# Designing a minibinder against a PIN-domain protein

A phenylalanine on a helix, in the company of leucines and methionines and bordered by charged side chains, marked the site on this target, a predicted nucleic acid-binding PIN-domain protein from Balneolaceae. A 78-residue helical minibinder was varied against it, each step being compared with the best design so far, the incumbent. All structures and binding effects described here were computed, and would need confirming by experiment.

Target sequence: MAPKLLLDVNVCLDVLLDRKPFVSHSGKIFELGEEGKVALFISGLSFDTLFYVMRPQMGAKKSTDLLKLMLKHIAVAPVNQSVVSKALNANWKDLEDALQYYAALEQGCDFLISRNHTDFKTRELDKIKVLPPIQFLEESFNQK

Starting binder: DEERREYYRAAYSGDWLDLLAEFAKRKGLSVVDAFELALYIALNSDGDGDVDLSERSRELARKYIAQFVAFLRRRRRR

Predicted complex (target, then binder):
């Protein structure tokens, strides 16, 4: 089974907006998804953040078009009642990060990929690893 | 220039996202290159001014935009 990866919103923005130098590694993760070597997910909540960042630069229609293109390469992890309840009870300072984390757990993801990985308060009993893109590539696919 | 803007306007039409994904697959474009091309098309489709994206994005657009428009026109005639 290909490992399941939930991508933090910033990893997706790297590719959507060609953000250097990060796009090199974030883009490689999307390539692995296209090759079938990983299964990619983004939380449904992250679309609000994506749109908020993109719309001032290119307007609503163009932002929506690029997000539709991204959906050809990544699936959505739902943010349902269970996910929200768990995130609220976890008492993280950043609720968006908690929502992404618990959406990843609910989807059965093996990894959460984020450049701000130290902000995620993982529990020892959870079976998910939180890594930045470069470390994931080095540890899982022997790339730098 | 006006000829180049015509290509971007033609590309940014109808079901272009589905066709771009197919075109990218046929040309062996990476996912990142497909996003760069899509971004360049979207930002330059208005015809009002230059959007300063990376030199790589400009080179991708220069190389592929006419081919993509031809691909769109062939697919839409069926």
């Amino acid at each position: 089974m290909a490992p399941k990866l939930l991508l933090d919103v910033n990893v997706c923005l790297d590719v959507l907006l060609d953000r250097k130098p990060f796009v090199s590694h974030s883009g490689k993760i999307f390539e692995l998804g296209e090759e079938g070597k990983v299964a990619l997910f983004i939380s449904g909540l992250s679309f609000d953040t994506l749109f908020y960042v993109m719309r001032p630069q290119m307007g609503a229609k163009k932002s929506t078009d690029l997000l539709k293109l991204m959906l050809k390469h990544i699936a959505v992890a739902p943010v349902n009642q269970s996910v929200v309840s768990k995130a609220l009870n976890a008492n993280w300072k950043d609720l968006e990060d908690a929502l992404q984390y618990y959406a990843a757990l609910e989807q059965g993801c093996d990894f959460l990929i984020s450049r701000n990985h130290t902000d995620f308060k993982t529990r020892e009993l959870d079976k998910i690893k939180v890594l930045p893109p470069i470390q994931f590539l080095e540890e899982s696919f022997n790339q730098k | 220039d006006e000829e180049r803007r015509e290509y971007y306007r033609a590309a940014y039409s109808g079901d272009w996202l589905d066709l771009l994904a197919e075109f990218a697959k046929r040309k062996g474009l990476s996912v990142v290159d497909a996003f760069e091309l899509a971004l360049y098309i979207a930002l330059n489709s208005d015809g009002d001014g230059d959007v300063d994206l990376s030199e790589r994005s400009r080179e991708l657009a220069r190389k592929y935009i006419a081919q993509f428009v031809a691909f769109l026109r062939r697919r839409r005639r069926r």

## Step 1: V32→S

V32→S was predicted to be deleterious. In the binder's third helix, V32 had rested against target G27 and made a backbone hydrogen bond to target E31. With serine, no reliable bound arrangement emerged. Glycine leaves room on a helix surface, which a nonpolar valine probably covered better than a small polar serine.

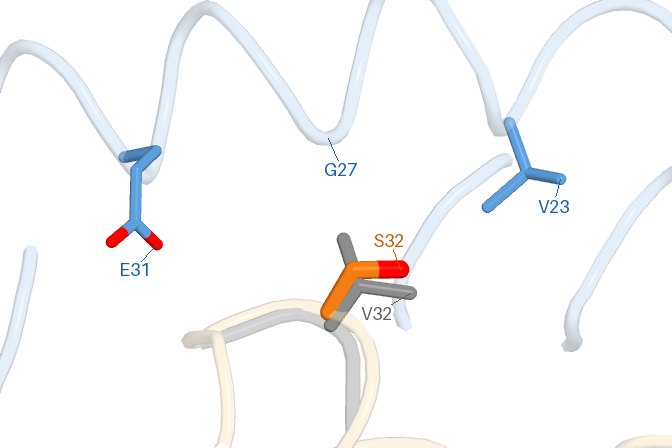
V32→S near target V23, G27 and E31, with the old side chain gray, the new one orange and target residues blue. The close-ups each come from a single predicted structure, whose polar contacts are dashed; only those that persist from model to model count as bonds in the text.

## Step 2: A42→V

Predicted binding was stronger with A42→V. Further along the third helix, valine kept alanine's packing and backbone hydrogen bond with target K62 and also reached target L66. Its extra methyl groups plausibly filled spare nonpolar space. The variant became the incumbent.

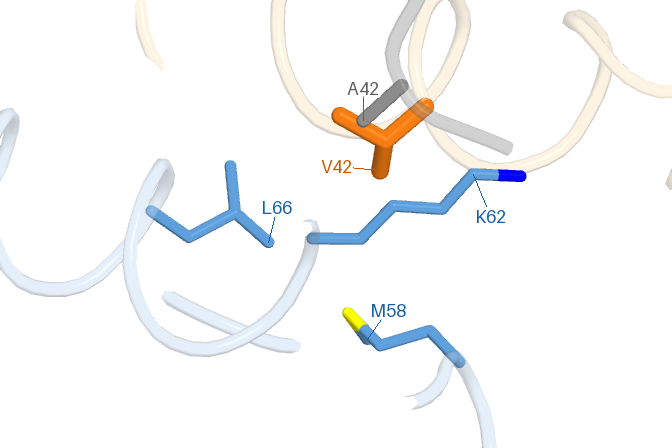
A42→V with target M58, K62 and L66.

## Step 3: S45→A

S45→A was predicted to be harmful and was discarded. The serine, at the end of the third helix, had hydrogen-bonded to target K62, whereas alanine made no lasting contact. Losing the hydroxyl was the likely cost in this setting.

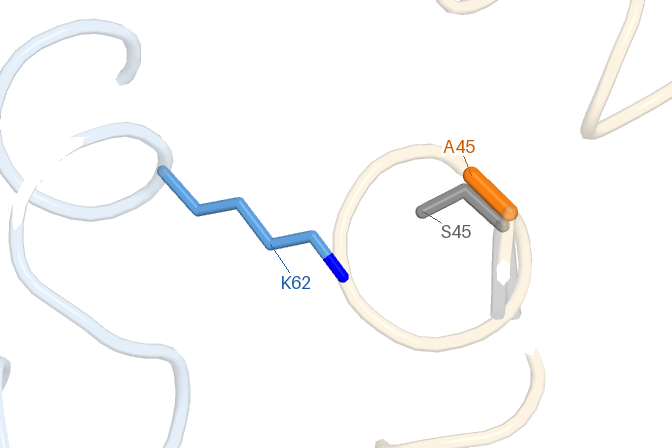
S45→A beside target K62.

## Step 4: A34→L

A34→L was expected to give a stronger binder and was kept. Alanine in the third helix had only grazed target L69; leucine packed against it, a natural pairing of hydrophobic side chains.

The interface shifted too. Binder F35 gained target F30 and binder S54 hydrogen-bonded to target D18, while binder L17, A21 and S30 lost contacts with target K68, K72 and E31, respectively.

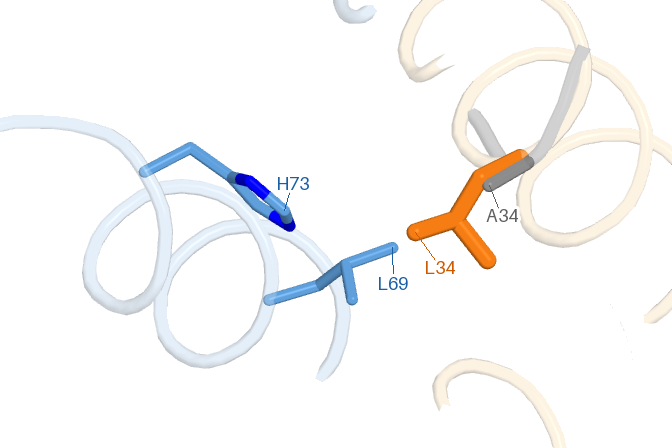
A34→L with target L69 and H73.

## Step 5: L17→V/D46→S

By the model, L17→V/D46→S was far more likely to bind, and it took over as incumbent. In the second helix, valine retained leucine's contact with target D65 and added target L69. At loop position 46, a salt bridge to target K62 became a hydrogen bond.

Binder W16 now packed against and hydrogen-bonded to target D65, and binder A21 regained target K72, although the new F35 and S54 contacts of step 4 lapsed. The shorter valine may have let the second helix settle closer, but neither replacement was tested alone.

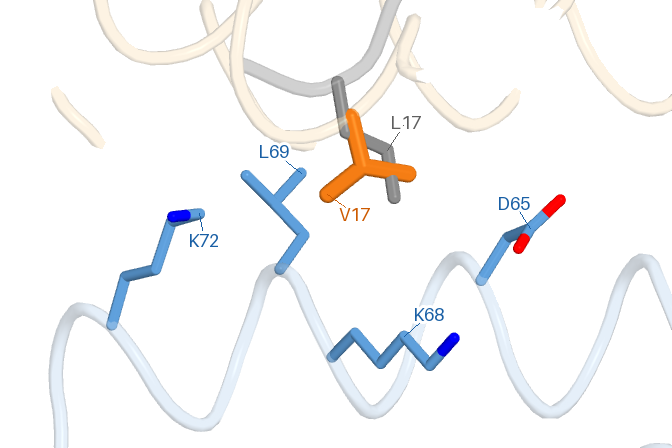
L17→V among target D65, K68, L69 and K72.

## Step 6: E36→M/L53→V/R62→E

E36→M/L53→V/R62→E was predicted to be beneficial and was carried forward. Binder E36, in the third helix, had lain close to target D18; methionine kept the packing without the like charge. The loop valine at 53 only brushed target D18 and K20, and binder position 62 stayed out of contact.

Binder S54 recovered its bond to target D18, binder V31 made a backbone hydrogen bond to target E34, and binder F35 exchanged target H73 for F30. Relief of repulsion was a reasonable explanation, though the three replacements could not be separated.

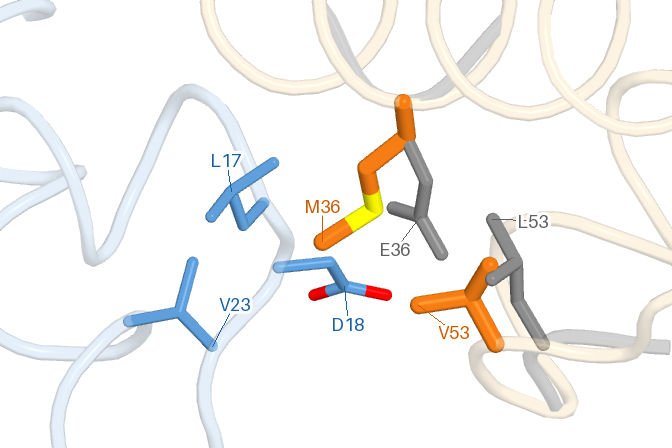
E36→M and L53→V near target L17, D18 and V23.

## Step 7: I65→L

I65→L weakened predicted binding and was dropped. Neither side chain, in the binder's fourth helix, held a contact with the target, and binder F35 actually regained target H73. The contacts did not explain the loss.

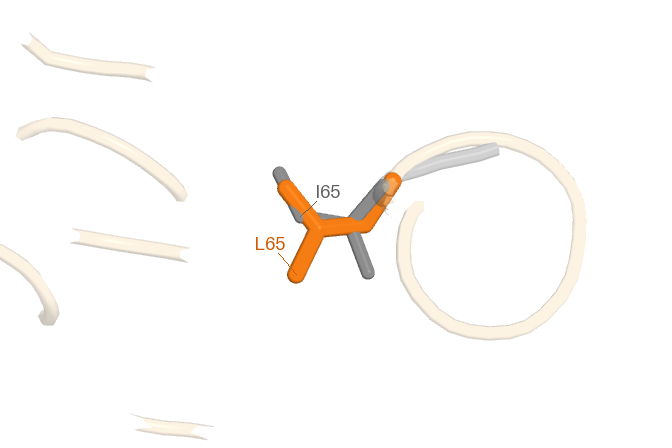
I65→L, with no target residue near enough to draw.

## Step 8: S45→A/A66→P/A70→E

The model judged S45→A/A66→P/A70→E less likely to bind, so the incumbent stood. Position 45 again lost its hydrogen bond to target K62. Binder M36 also left target D18, and binder V42 lost its backbone bond to target K62. Positions 66 and 70 lay in the fourth helix, off the interface, but proline lacks the amide hydrogen a helix uses and may have disturbed the fold.

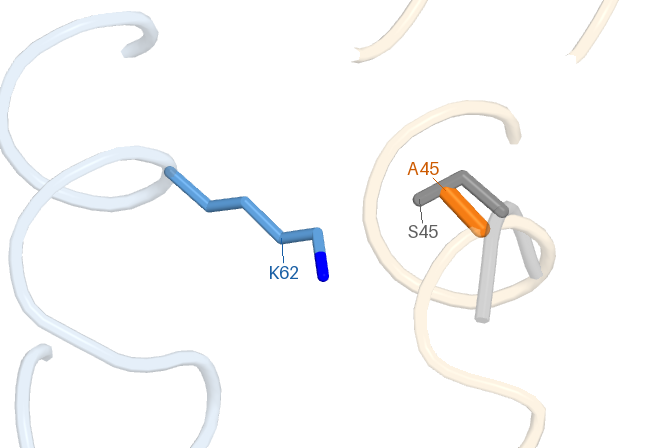
S45→A next to target K62.

## Step 9: R75→A

R75→A was predicted to be neutral and was not adopted. Near the end of the fourth helix, neither arginine nor alanine engaged the target.

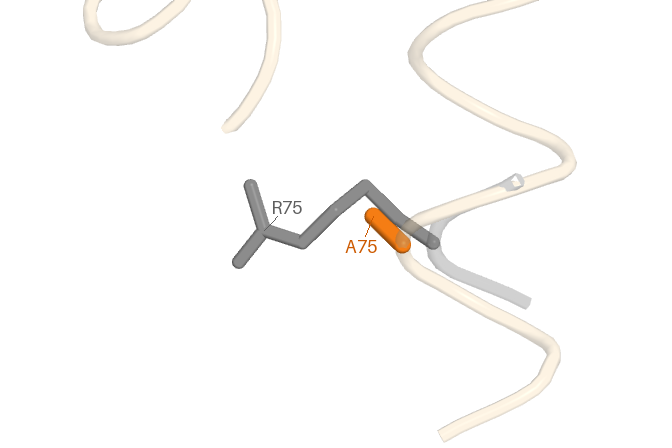
R75→A, with no target residue close enough to show.

## Step 10: W16→I/L34→Y/V42→R

W16→I/L34→Y/V42→R was expected to be a much weaker binder and was rejected. Isoleucine lost the tryptophan's hydrogen bond and most of its packing with target D65, while tyrosine at 34 still lay against target L69. Arginine at 42 touched target K62 but gave up the backbone bond and the packing on target M58 and L66.

Binder Y12 also lost its bond to target D65. Gains elsewhere, including a salt bridge from binder D52 to target K20, did not compensate. A long cation beside a lysine looked a poor fit, though any of the three replacements could have contributed.

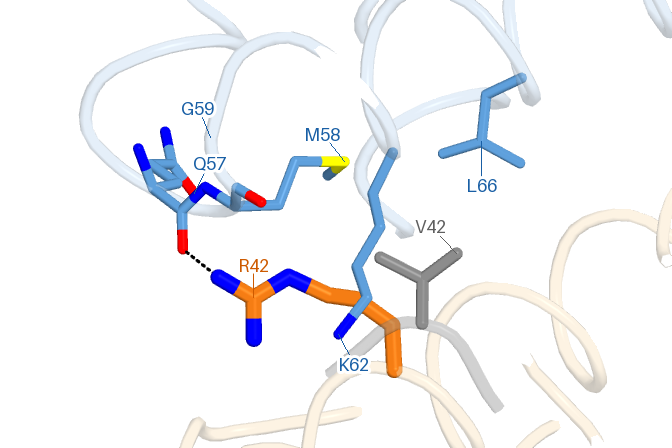
V42→R among target Q57, M58, G59, K62 and L66.

## Step 11: F35→D/L39→A/V53→A

F35→D/L39→A/V53→A was predicted to be highly deleterious, and the model could no longer place the binder with confidence. From the third helix, F35 had nestled among target V15, F30, L69 and M70, while binder L39 covered target L17 and D18; binder V53 was peripheral. Putting a carboxylate into a hydrophobic patch while shortening a neighbouring leucine probably dismantled the centre of the interface. The incumbent remained.

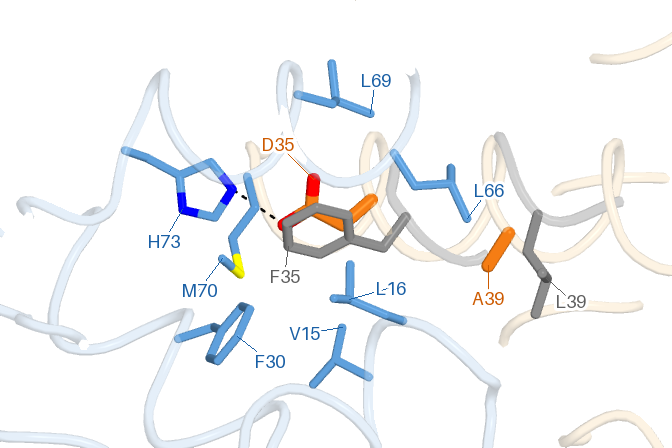
F35→D and L39→A with target V15, L16, F30, L66, L69, M70 and H73.

## Step 12: V17→E/S30→T/F35→R

Predicted binding was far weaker for V17→E/S30→T/F35→R, which yielded no dependable complex and was set aside. Binder V17 had packed against target D65 and L69, so glutamate risked repulsion from the aspartate. The loop residue S30 had only skimmed target E31 and E34. At 35, a positive charge seemed no better suited to the hydrophobic patch than a negative one, although neither was tried in isolation.

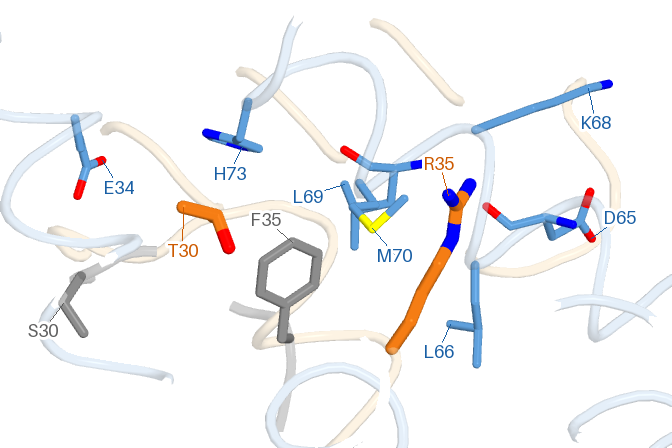
F35→R and S30→T, laid onto the earlier design's pose, near target E34, L69, M70 and H73.

## Step 13: M36→L/L43→Y

M36→L/L43→Y was predicted to be harmless but brought no advantage, and was not kept. Leucine at 36 packed against target D18 as methionine had. At 43, in the third helix, tyrosine hydrogen-bonded to target Q57 and packed on target M58, where leucine had made no stable contact. Added contacts evidently did not guarantee a better prediction.

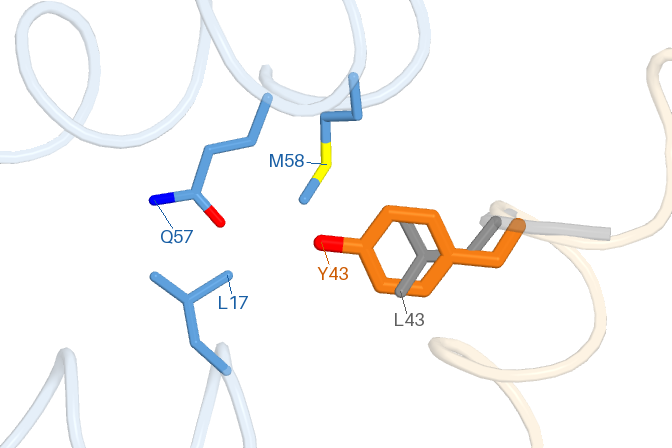
L43→Y with target L17, Q57 and M58.

## Step 14: A70→E

A70→E left predicted binding about the same, and the incumbent was retained. This fourth-helix position was out of contact before and after. The result suggested that the loss in step 8 had come from the other two replacements.

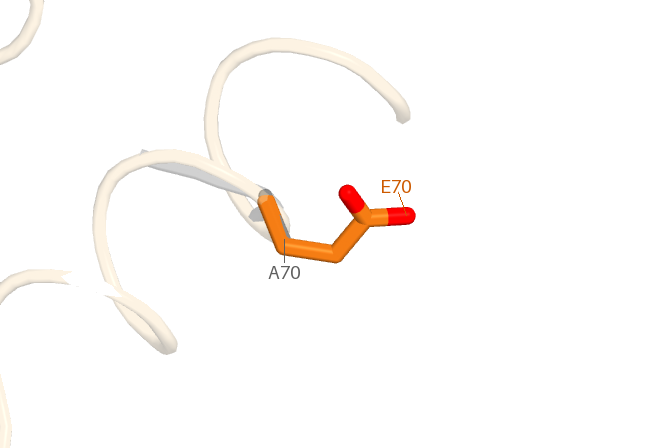
A70→E, with no target residue within drawing range.

## Step 15: Y40→M/S45→A/S46→D

Y40→M/S45→A/S46→D was predicted to be helpful and became the incumbent. Binder S46, by now scarcely touching target K62, reverted to aspartate and restored the salt bridge. Position 45 gave up its hydrogen bond to that lysine, and position 40 touched the target in neither form. Binder V31 lost its backbone bond to target E34, and binder V42 its contact with target M58.

The charge pair may have outweighed these losses. Yet S45→A had been unfavourable in step 3 with D46 present, so methionine 40 or the intervening replacements may also have mattered.

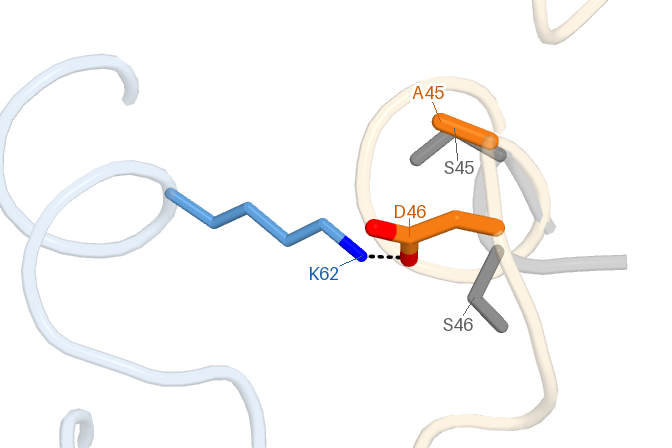
S46→D and S45→A beside target K62.

## Step 16: V42→Y

With V42→Y the design was much less likely to bind, by the model, and valine stayed. Tyrosine packed against target K62, D65 and L66 and hydrogen-bonded to D65, but the backbone bond to K62 disappeared. Binder Y12 lost its own bond to target D65 and binder M36 left target D18, although binder R56 gained a salt bridge to target E31. Like arginine earlier, the ring was probably too large for a space that suited valine.

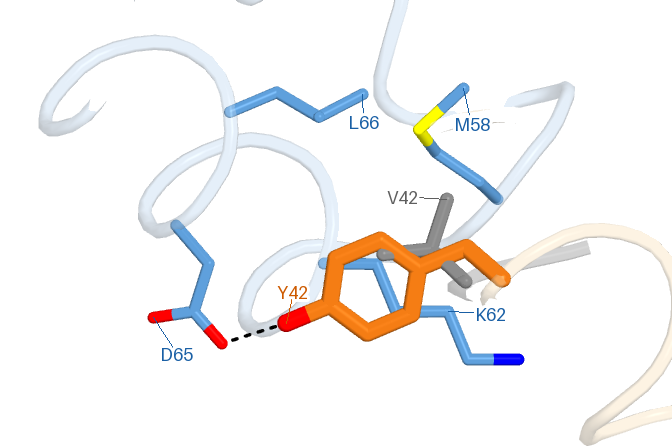
V42→Y among target M58, K62, D65 and L66.

## Step 17: Y12→F/L39→M

Y12→F/L39→M was predicted to be very harmful and was rejected. At loop position 12, phenylalanine still packed against target K62 but had no hydroxyl to offer target D65. Methionine at 39 contacted target M58 instead of target L17 and D18. Both replacements were chemically conservative, yet each removed a specific interaction, and either could have caused the decline.

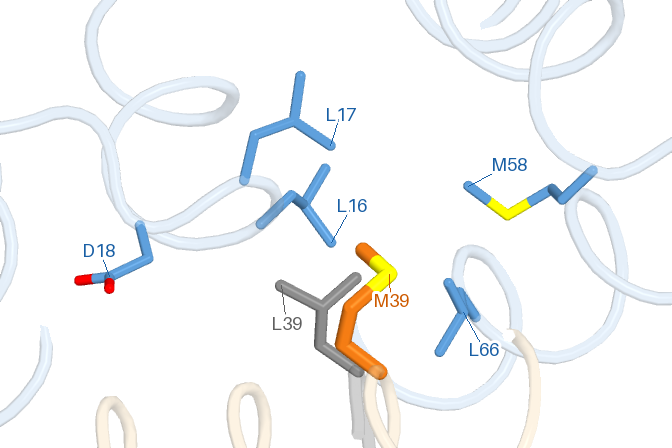
L39→M near target L16, L17, D18, M58 and L66.

## The final design

The best design came from step 15. It was expected to be a far stronger binder than the start, and its interface was modelled with confidence. It carried L17→V/A34→L/E36→M/Y40→M/A42→V/S45→A/L53→V/R62→E, with position 46 back at aspartate.

Final binder: DEERREYYRAAYSGDWVDLLAEFAKRKGLSVVDLFMLALMIVLNADGDGDVDVSERSRELAEKYIAQFVAFLRRRRRR

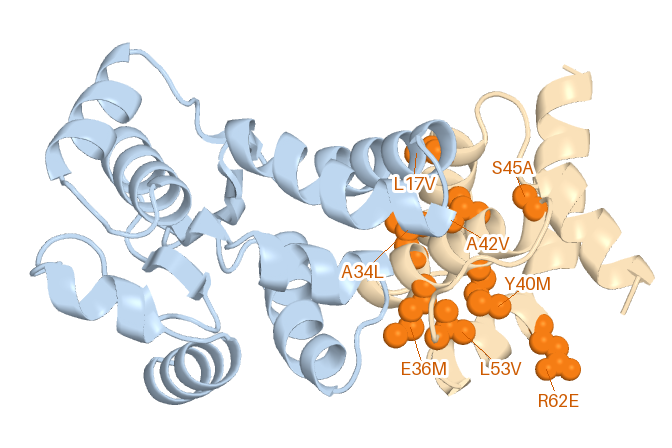
The final complex, with the target pale blue, the binder pale orange and side chains that differ from the start as orange spheres.

## What the predictions favored

The predictions favored a nonpolar face on the binder's third helix. F35 lay at its centre, against target V15, L16, F30, L69, M70 and H73. Around it, binder V31 met target F30, V32 covered target G27, L34 met target L69, and L39 rested on target L17. Valine suited position 42, beside target K62 and L66, better than alanine or tyrosine.

At the rim, the preferred design offered target D65 hydrogen bonds from binder Y12 and W16, with binder V17 packed alongside. Binder D46 and D18 paired with target K62 and K72, respectively. Target D18 received hydrogen bonds from binder S54 and S57, and had an uncharged methionine or leucine beside it at binder position 36.

The predictions argued against serine at binder position 32 and bulk at 42. Less directly, because the evidence came from combined replacements, they also disfavored charge at 35, acids beside the target's aspartates, proline within the fourth helix, and changes that cost Y12, W16 or L39 their contacts.